# Substitutions in a minibinder against an Enterococcus Mga helix-turn-helix protein

The binder covered a mostly helical surface of its target, an Mga helix-turn-helix domain-containing protein from Enterococcus. This surface combined glutamines, an asparagine, an aspartate and exposed backbone groups with a neighbouring patch of leucine, phenylalanine and alanine. The 94-residue minibinder lay against it through helix 1, with further contacts from helices 3 and 4.

Target sequence: MYELLLEKEARLFFGLVQTLAQKNGQSLAQLTEGLAASAHQILLSIHRWRVKGQHLQVGVDVVKDNGRLYVLKSENFDQRTLFAQLLQNSIAVDFLWLLWHNPSFGIGELAQATFHSPQTIRRLLRGVLPLLSQYDLQLTLQKRPVIQGAEAQLRFFYLHLTFLQEGIWGGEEPKHALDQVSRLGAERRKQGSLIEGDWFDHQWIEATLGLGEYVVNERGFRFLWHQLSGLEPVWVSGQLDQALRRFFDYESIFLPYERELSGALYRILLMALLFKGDLSLALTKEKVSINVSVNRLERLFQEYLPQYDQLKALHPELGACYGMILQEFRQMLSPLKRAGSC

Starting binder sequence: SDEEDLKIFFKDLRRRFTRPFIYYIFNAESPIDEEAIEKFARDFLRENENFLNFYAKFLEKKTGTSEGAREKAFEILLPILKSWANRLVGIFLR

Structure prediction before any mutation:
Amino acid sequence: MYELLLEKEARLFFGLVQTLAQKNGQSLAQLTEGLAASAHQILLSIHRWRVKGQHLQVGVDVVKDNGRLYVLKSENFDQRTLFAQLLQNSIAVDFLWLLWHNPSFGIGELAQATFHSPQTIRRLLRGVLPLLSQYDLQLTLQKRPVIQGAEAQLRFFYLHLTFLQEGIWGGEEPKHALDQVSRLGAERRKQGSLIEGDWFDHQWIEATLGLGEYVVNERGFRFLWHQLSGLEPVWVSGQLDQALRRFFDYESIFLPYERELSGALYRILLMALLFKGDLSLALTKEKVSINVSVNRLERLFQEYLPQYDQLKALHPELGACYGMILQEFRQMLSPLKRAGSC
Amino acid sequence: SDEEDLKIFFKDLRRRFTRPFIYYIFNAESPIDEEAIEKFARDFLRENENFLNFYAKFLEKKTGTSEGAREKAFEILLPILKSWANRLVGIFLR
Repeated sequence: MYELLLEKEARLFFGLVQTLAQKNGQSLAQLTEGLAASAHQILLSIHRWRVKGQHLQVGVDVVKDNGRLYVLKSENFDQRTLFAQLLQNSIAVDFLWLLWHNPSFGIGELAQATFHSPQTIRRLLRGVLPLLSQYDLQLTLQKRPVIQGAEAQLRFFYLHLTFLQEGIWGGEEPKHALDQVSRLGAERRKQGSLIEGDWFDHQWIEATLGLGEYVVNERGFRFLWHQLSGLEPVWVSGQLDQALRRFFDYESIFLPYERELSGALYRILLMALLFKGDLSLALTKEKVSINVSVNRLERLFQEYLPQYDQLKALHPELGACYGMILQEFRQMLSPLKRAGSC
Repeated sequence: SDEEDLKIFFKDLRRRFTRPFIYYIFNAESPIDEEAIEKFARDFLRENENFLNFYAKFLEKKTGTSEGAREKAFEILLPILKSWANRLVGIFLR
């Protein structure tokens, strides 16, 4: 859904790279059908990518050979870096940050700053409404547009927007993530926008995780993000502890990392209980197979955790999140940990 | 065509300059005067060499020589960036 932040040409190029990464060497006819774009549009997007020198800067190119297109990637290529580079020219991102910095500015100021009509700006912003709705945020597109929703949800969305623009995603650099949370919070407090009242169900979190009732303000919000970062140990309790004891009975291979794995599962469930939005951004966009261990984990969560099916309906990506967590720990358990290198 | 590629170049350059400059407007701890604008624009061009390289190649095509083309590109693009910066200051700080 984050491709909705990209304008048509950039979205086409991103889709082209992703499509060829899955199956390289496709014909232009296959690509025009799959991407819903003309051969001219596809070839023009490649030309414009090269003209800007971005193929050298990002380490990705698309070449044509005998009627087929091939993606070429450098050794250090990262799809997140490509997406971040494409976001640098997003008018929707520019407007979202304008609203963040000064909500009294409107579509007219952005239109003047970017040399676009107000009607064009409204159309682009309307295109991102589904993404905002996923975060339980609404945007009114009047003369002075307003993003409406809980302050915690707003900060969560803009944190993810920051990660998308940097190409550095939260779970991999927890101290950087905390620095960004602190910076965004300080900017909002300077504007007088405070965390007030509950944005989550205290009883649901307490029953599921054993977490007590103590998060209703700015201090509590900062404390929760310290817990979510993984920089401090957490004590798994509540129904989750019972589910995990059963999981480790079945999956004893994980016992060497029992505390760390339990902590990672606690943190993803806490994030799911606190926030609405796409949790997979914080972990990865890599394809992760759902396996027997993930299925077992979810069956135990359905058995022990209150209203787990409702939580899963709010966050359909949870199975993939568990898969990534389990895969990381399974890799750490390999005795041949990568022939003396990583 | 070269003319169409150049129009796209300036559109992209303007977008890539505008976002960080708006961020600078809202987060600067000192007044934004002409000296600050010039420093920002110079730093932008040094940090985004792909724009200099593109325009230098355009100039090489027009003049038939690569000698001094990046320096000429810098001399041509810098006042354009400063003009856009002054426009943005007028929109958001007035």

All structures, and every gain, loss or unchanged result described here, were computed rather than measured. Each design was built from and compared with the current lead, initially the starting binder.

## Design 1: F54M

F54M ranked far higher than the start and became the current lead. On binder helix 3, Phe54 had rested against target Val51. Methionine kept that contact and also reached target Gly53, while binder Asp12 gained a hydrogen bond to target Asn89. A flexible chain may have followed this surface better than a rigid ring.

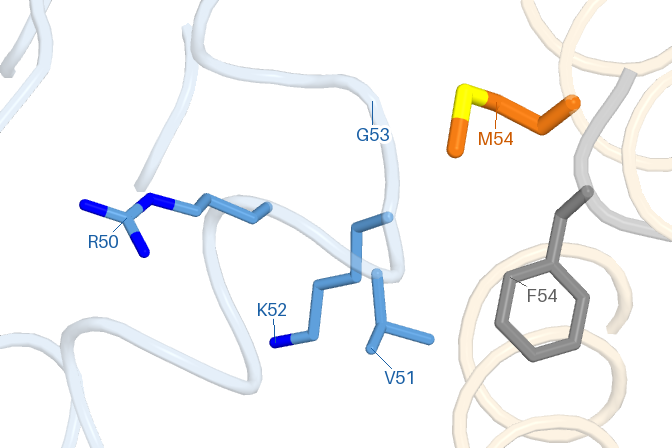
F54M, with the old side chain gray, the new one orange, and target Arg50, Val51, Lys52 and Gly53 blue. These views use one predicted model apiece and draw its polar contacts as dashes; the text goes by what most predictions agree on, which may be fewer bonds.

## Design 2: D5R

With D5R, predicted binding was much weaker. Asp5, early in binder helix 1, had hydrogen-bonded to target His47 and touched Val51. The variant could not be placed reliably, but a long, positive side chain plausibly suited this already basic stretch of the target poorly.

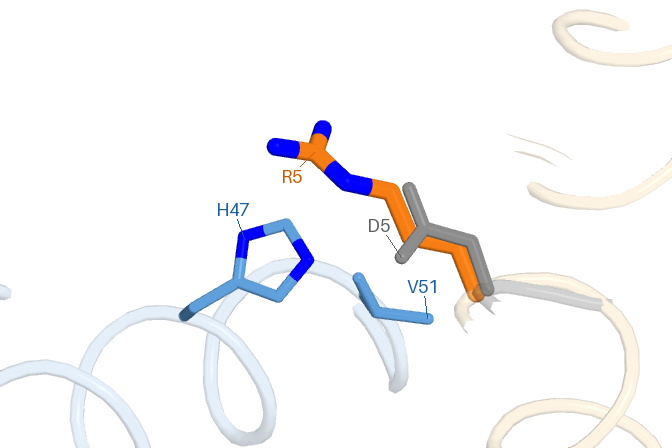
D5R, overlaid on the earlier design's pose, beside target His47 and Val51.

## Design 3: F26R

F26R was far inferior by the score. The ring of Phe26, on binder helix 1, had nestled among target Leu98, His101, Asn102 and Phe105. No dependable complex emerged with arginine, perhaps because a charge is costly to bury in this partly nonpolar site.

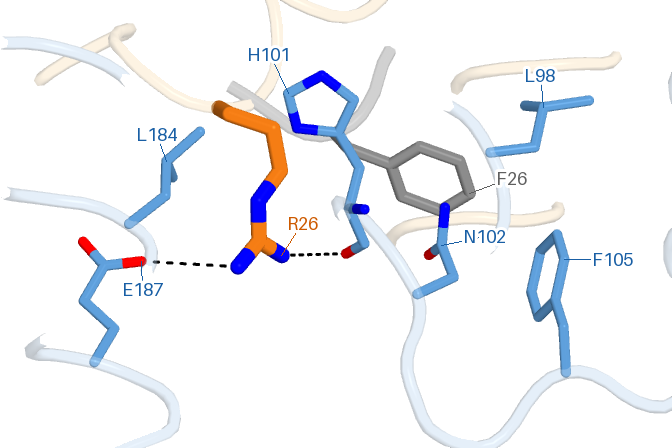
F26R with target Leu98, His101, Asn102 and Phe105.

## Design 4: R19H + S83K

R19H + S83K ranked lower. Arg19, on binder helix 1, had formed a salt bridge with target Asp94 and hydrogen bonds to the backbone of Leu87, Gln88 and Ser90. Histidine bonded to target Asp94 and Gln165 but gave up the backbone network. Binder position 83, on helix 4, had no lasting target contact before or after, so R19H was the likelier cause, though it was not isolated.

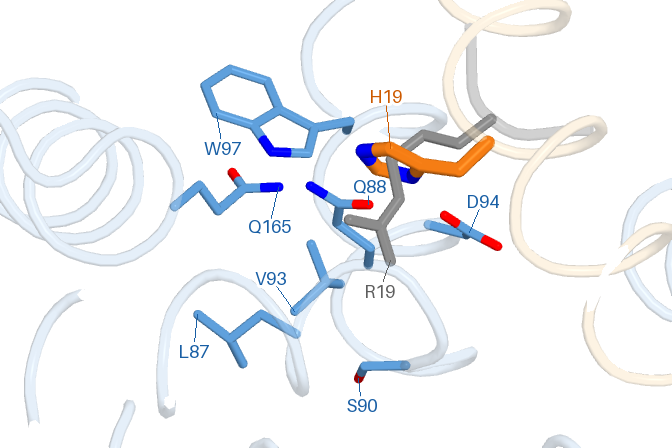
R19H with target Leu87, Gln88, Ser90, Asp94 and Gln165.

## Design 5: I91Y

I91Y was predicted to diminish binding sharply. On binder helix 4, Ile91 had fitted against target Glu109, Gln112 and Ala113. The variant's placement was uncertain; tyrosine may have been too large to lie so close to the target helix.

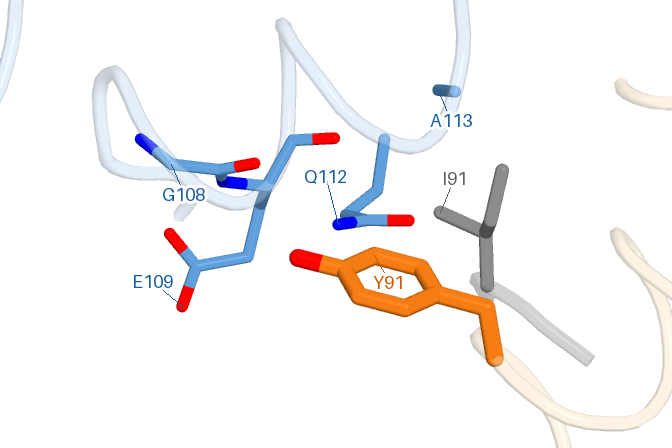
I91Y beside target Gly108, Glu109, Gln112 and Ala113.

## Design 6: R19N

R19N ranked far below the current lead and gave no trustworthy binding geometry. Asparagine can donate hydrogen bonds, but it is short and neutral, and probably could not link target Asp94 to the nearby backbone as binder Arg19 had.

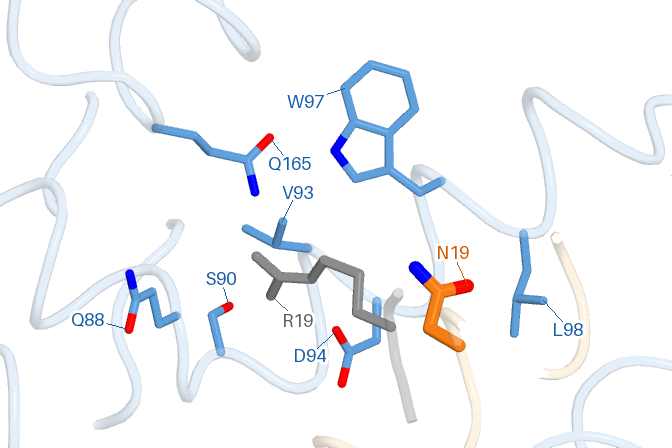
R19N with target Gln88, Ser90, Val93 and Asp94.

## Design 7: R16A + F26M

Predicted binding was far weaker for R16A + F26M. On binder helix 1, the pair removed both the arginine that had hydrogen-bonded to target Gln88 and the ring beside target Leu98 and Phe105. The modelled complex was unreliable, and the loss could not be apportioned between the substitutions.

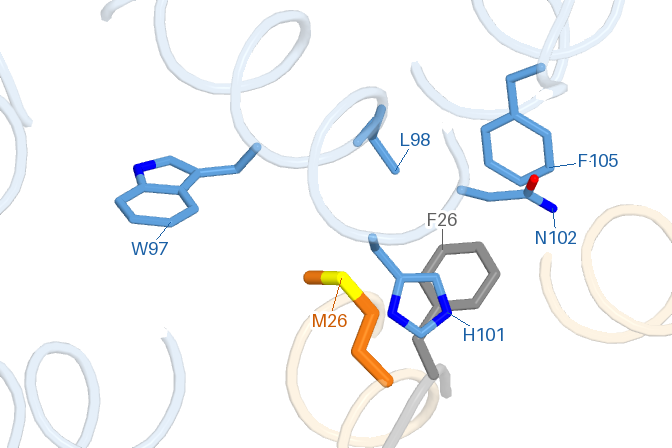
F26M among target Leu98, His101, Asn102 and Phe105.

## Design 8: R87L + L88F

By the score, R87L + L88F was inferior. On binder helix 4, Leu87 still leaned on target Phe115 but lacked arginine's hydrogen bond to the backbone of target Gln112. Binder Phe88 touched target Ala113, as leucine had. Either the missing bond or the added bulk could have been responsible.

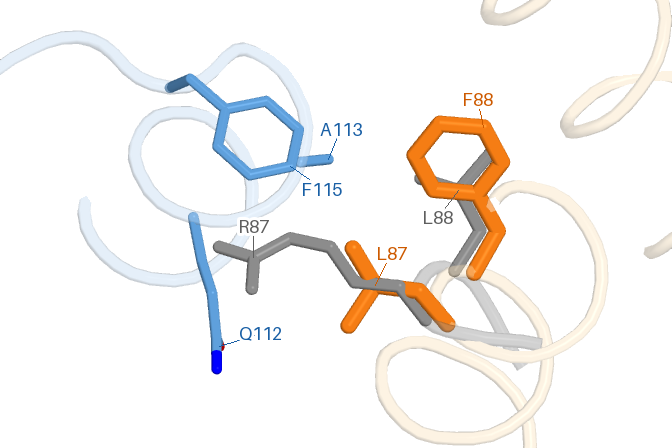
R87L + L88F beside target Gln112, Ala113 and Phe115.

## Design 9: I22M + R87H

I22M + R87H ranked higher, and both substitutions joined F54M in the current lead. Ile22, on binder helix 1, had only grazed target Leu98, whereas the longer methionine settled against it. Binder His87 preserved both the bond to the target's Gln112 backbone and the contact with Phe115. Closer nonpolar packing was a plausible explanation, although neither substitution was tested alone.

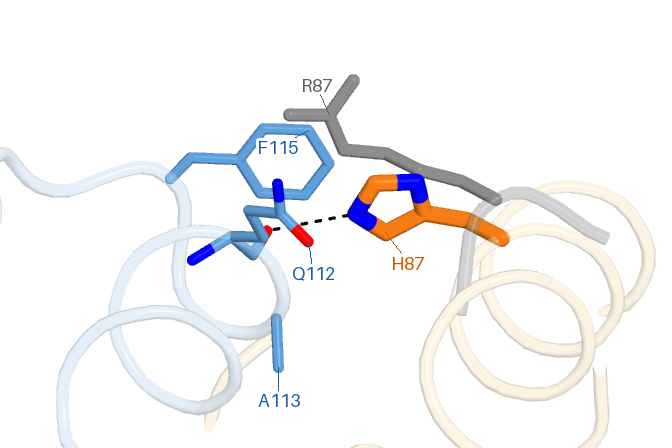
R87H with target Gln112, Ala113 and Phe115.

## Design 10: T18I + F44Y

T18I + F44Y was predicted to boost binding, and both were carried forward. On binder helix 1, Thr18 had brushed target Ala113; isoleucine instead packed against Thr114. Binder position 44, on helix 2, made no consistent target contact in either form.

Elsewhere, binder Arg15 gained a hydrogen bond to target Asn89 and binder Met22 reached target Asp94, while binder Arg19 and Tyr23 lost contact with target Trp169. The new packing may have helped, but an indirect effect of Tyr44 remained possible.

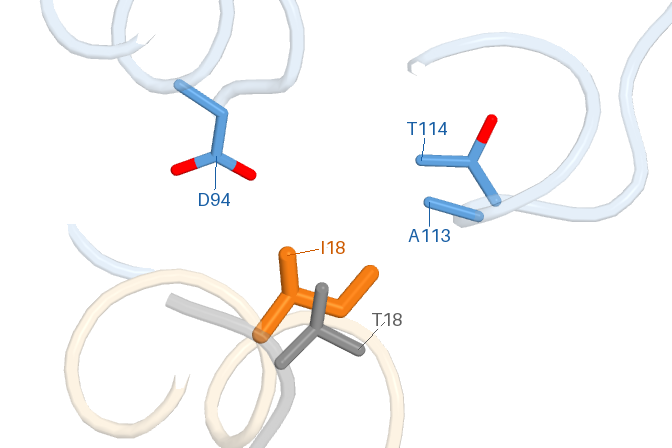
T18I near target Asp94, Ala113 and Thr114.

## Design 11: R16S

R16S ranked much lower. In the current lead, binder Arg16 hydrogen-bonded to target Gln54, Gln88 and the backbone of Gln85. Serine bonded only to target Asn89, apparently too short to reach the glutamines. Binder Arg19 gained a bond to the target's Gln88 backbone, but binder Ile8, Arg15 and Met22 lost interactions.

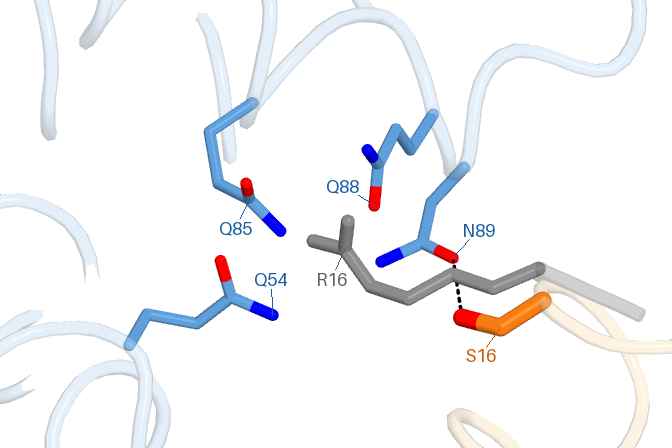
R16S with target Gln54, Gln85, Gln88 and Asn89.

## Design 12: R19P + F26Q

R19P + F26Q was greatly inferior by the score, with no convincing bound arrangement. It removed the binder's salt bridge to target Asp94 and its aromatic contact with target Phe105. Proline may also have distorted helix 1, though these effects could not be separated.

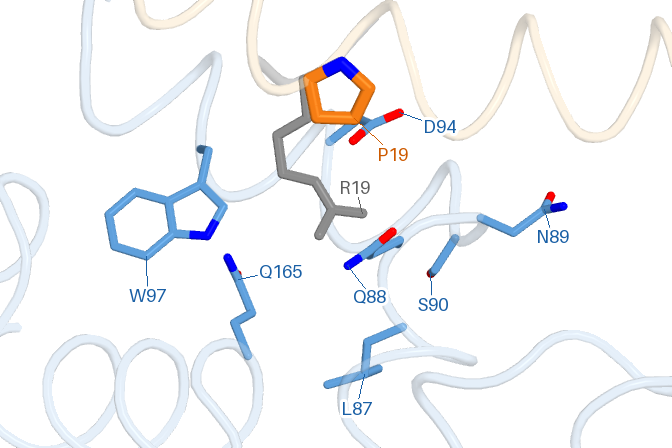
R19P, overlaid on the earlier design's pose, near target Leu87, Gln88, Ser90 and Asp94.

## Design 13: R16A

R16A alone made predicted binding much weaker. Alanine merely skimmed target Gln88 and Asn89, offering none of arginine's side-chain hydrogen bonds. Binder Asp12 and Arg15 also lost bonds to target Asn89, and binder Ile8 lost contact with target Lys52. As with serine, the changes suggested that Arg16 helped seat its neighbours.

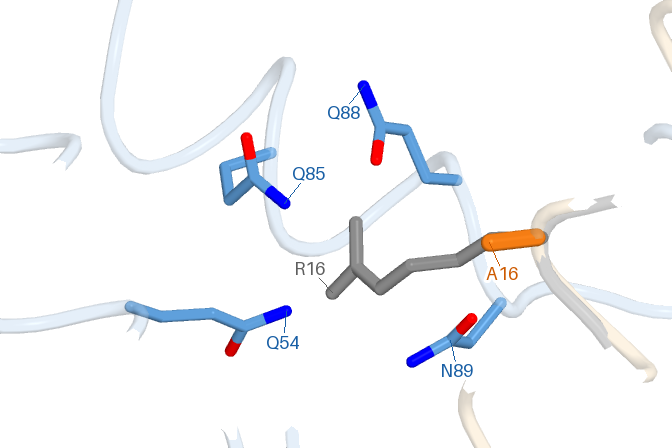
R16A beside target Gln54, Gln85, Gln88 and Asn89.

## Design 14: R15Y + R16Y

R15Y + R16Y ranked far lower. Arg15, on binder helix 1, had paired with target Glu7, hydrogen-bonded to Asn89 and lain against Ile91. The variant's position was unresolved. Tyrosines presumably could not reproduce the polar network of the adjacent arginines, but the share due to position 15 was unknown.

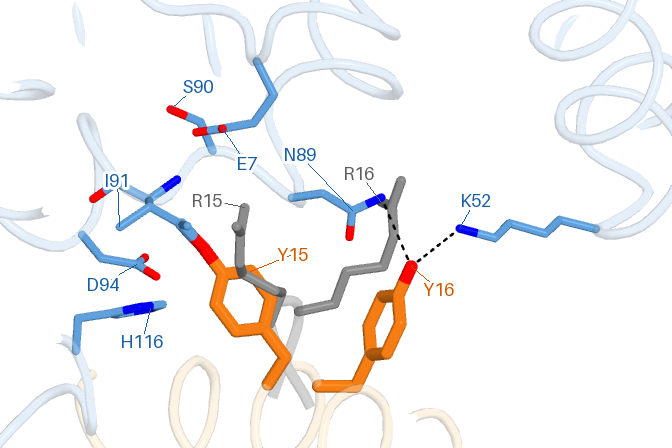
R15Y + R16Y with target Glu7, Lys52, Asn89 and Ile91.

## Design 15: D5T + R16M

D5T + R16M was predicted to diminish binding greatly, and the complex could not be modelled with confidence. Methionine is long but lacks the donor groups that binder Arg16 had offered the target glutamines. That alone might have explained the result, though binder Thr5 could also have disturbed the bond to target His47.

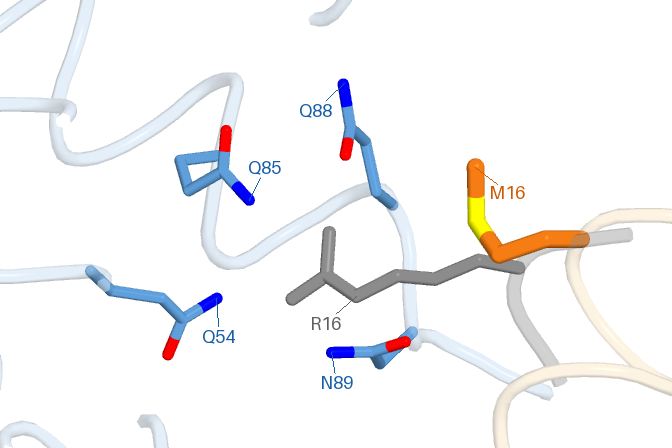
R16M near target Gln54, Gln85, Gln88 and Asn89.

## Design 16: R19L

For R19L, predicted binding was far weaker, and no reliable placement was found. Leucine could supply neither the salt bridge to target Asp94 nor the bonds to the target backbone, suggesting that nonpolar packing was insufficient at binder position 19.

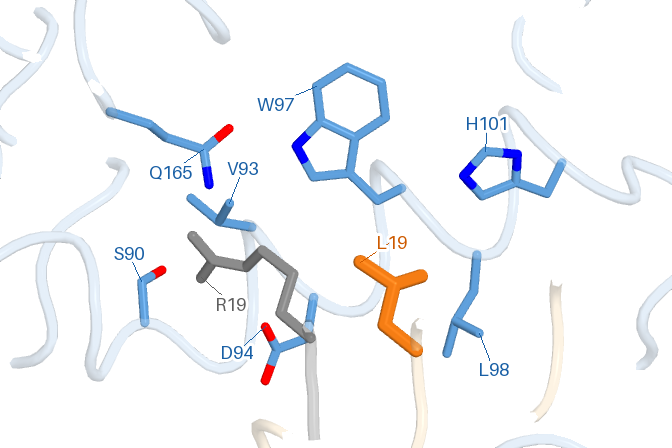
R19L with target Ser90, Val93, Asp94 and Trp97.

## Design 17: D5N

D5N ranked about level with the current lead and was not kept. Binder Asn5 retained the hydrogen bond to target His47 and the contact with Val51. Binder Arg16 gained packing against target Asn89, while binder Arg15 lost a hydrogen bond to it. Size and hydrogen bonding thus seemed to matter more at position 5 than negative charge.

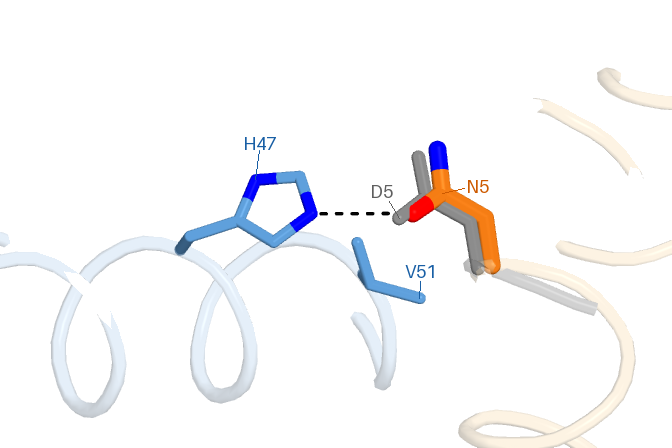
D5N beside target His47 and Val51.

## Final design: T18I + I22M + F44Y + F54M + R87H

Design 10 was the best overall. It ranked far higher than the start, and its interface was predicted with confidence.

Final binder sequence: SDEEDLKIFFKDLRRRFIRPFMYYIFNAESPIDEEAIEKFARDYLRENENFLNMYAKFLEKKTGTSEGAREKAFEILLPILKSWANHLVGIFLR

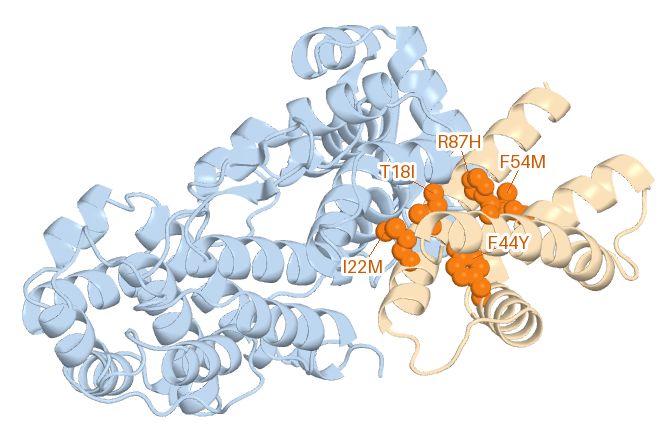
The whole final complex, with the target pale blue, the binder pale orange and the side chains that differ from the start as orange spheres.

## What the predictions favored

The predictions favored long hydrogen-bond donors at the centre of binder helix 1: Arg16 for target Gln54, Gln85 and Gln88, and Arg19 for target Asp94 and the nearby backbone. Every design that replaced either ranked lower. Binder Arg15 extended this network to target Glu7 and Asn89, though it was never changed alone. At binder position 5, aspartate or asparagine suited target His47.

Around this polar centre, they favored fitted nonpolar side chains on the binder: Phe26 by target Leu98 and Phe105, Ile91 by target Ala113, and flexible Met54 by target Gly53, the only gain traced to a single substitution. Binder Ile18, Met22 and a hydrogen-bonding His87 were supported only as members of pairs. The clearest changes to avoid were shortening Arg16 or Arg19, placing arginine at position 5 or 26, and enlarging position 91 to tyrosine.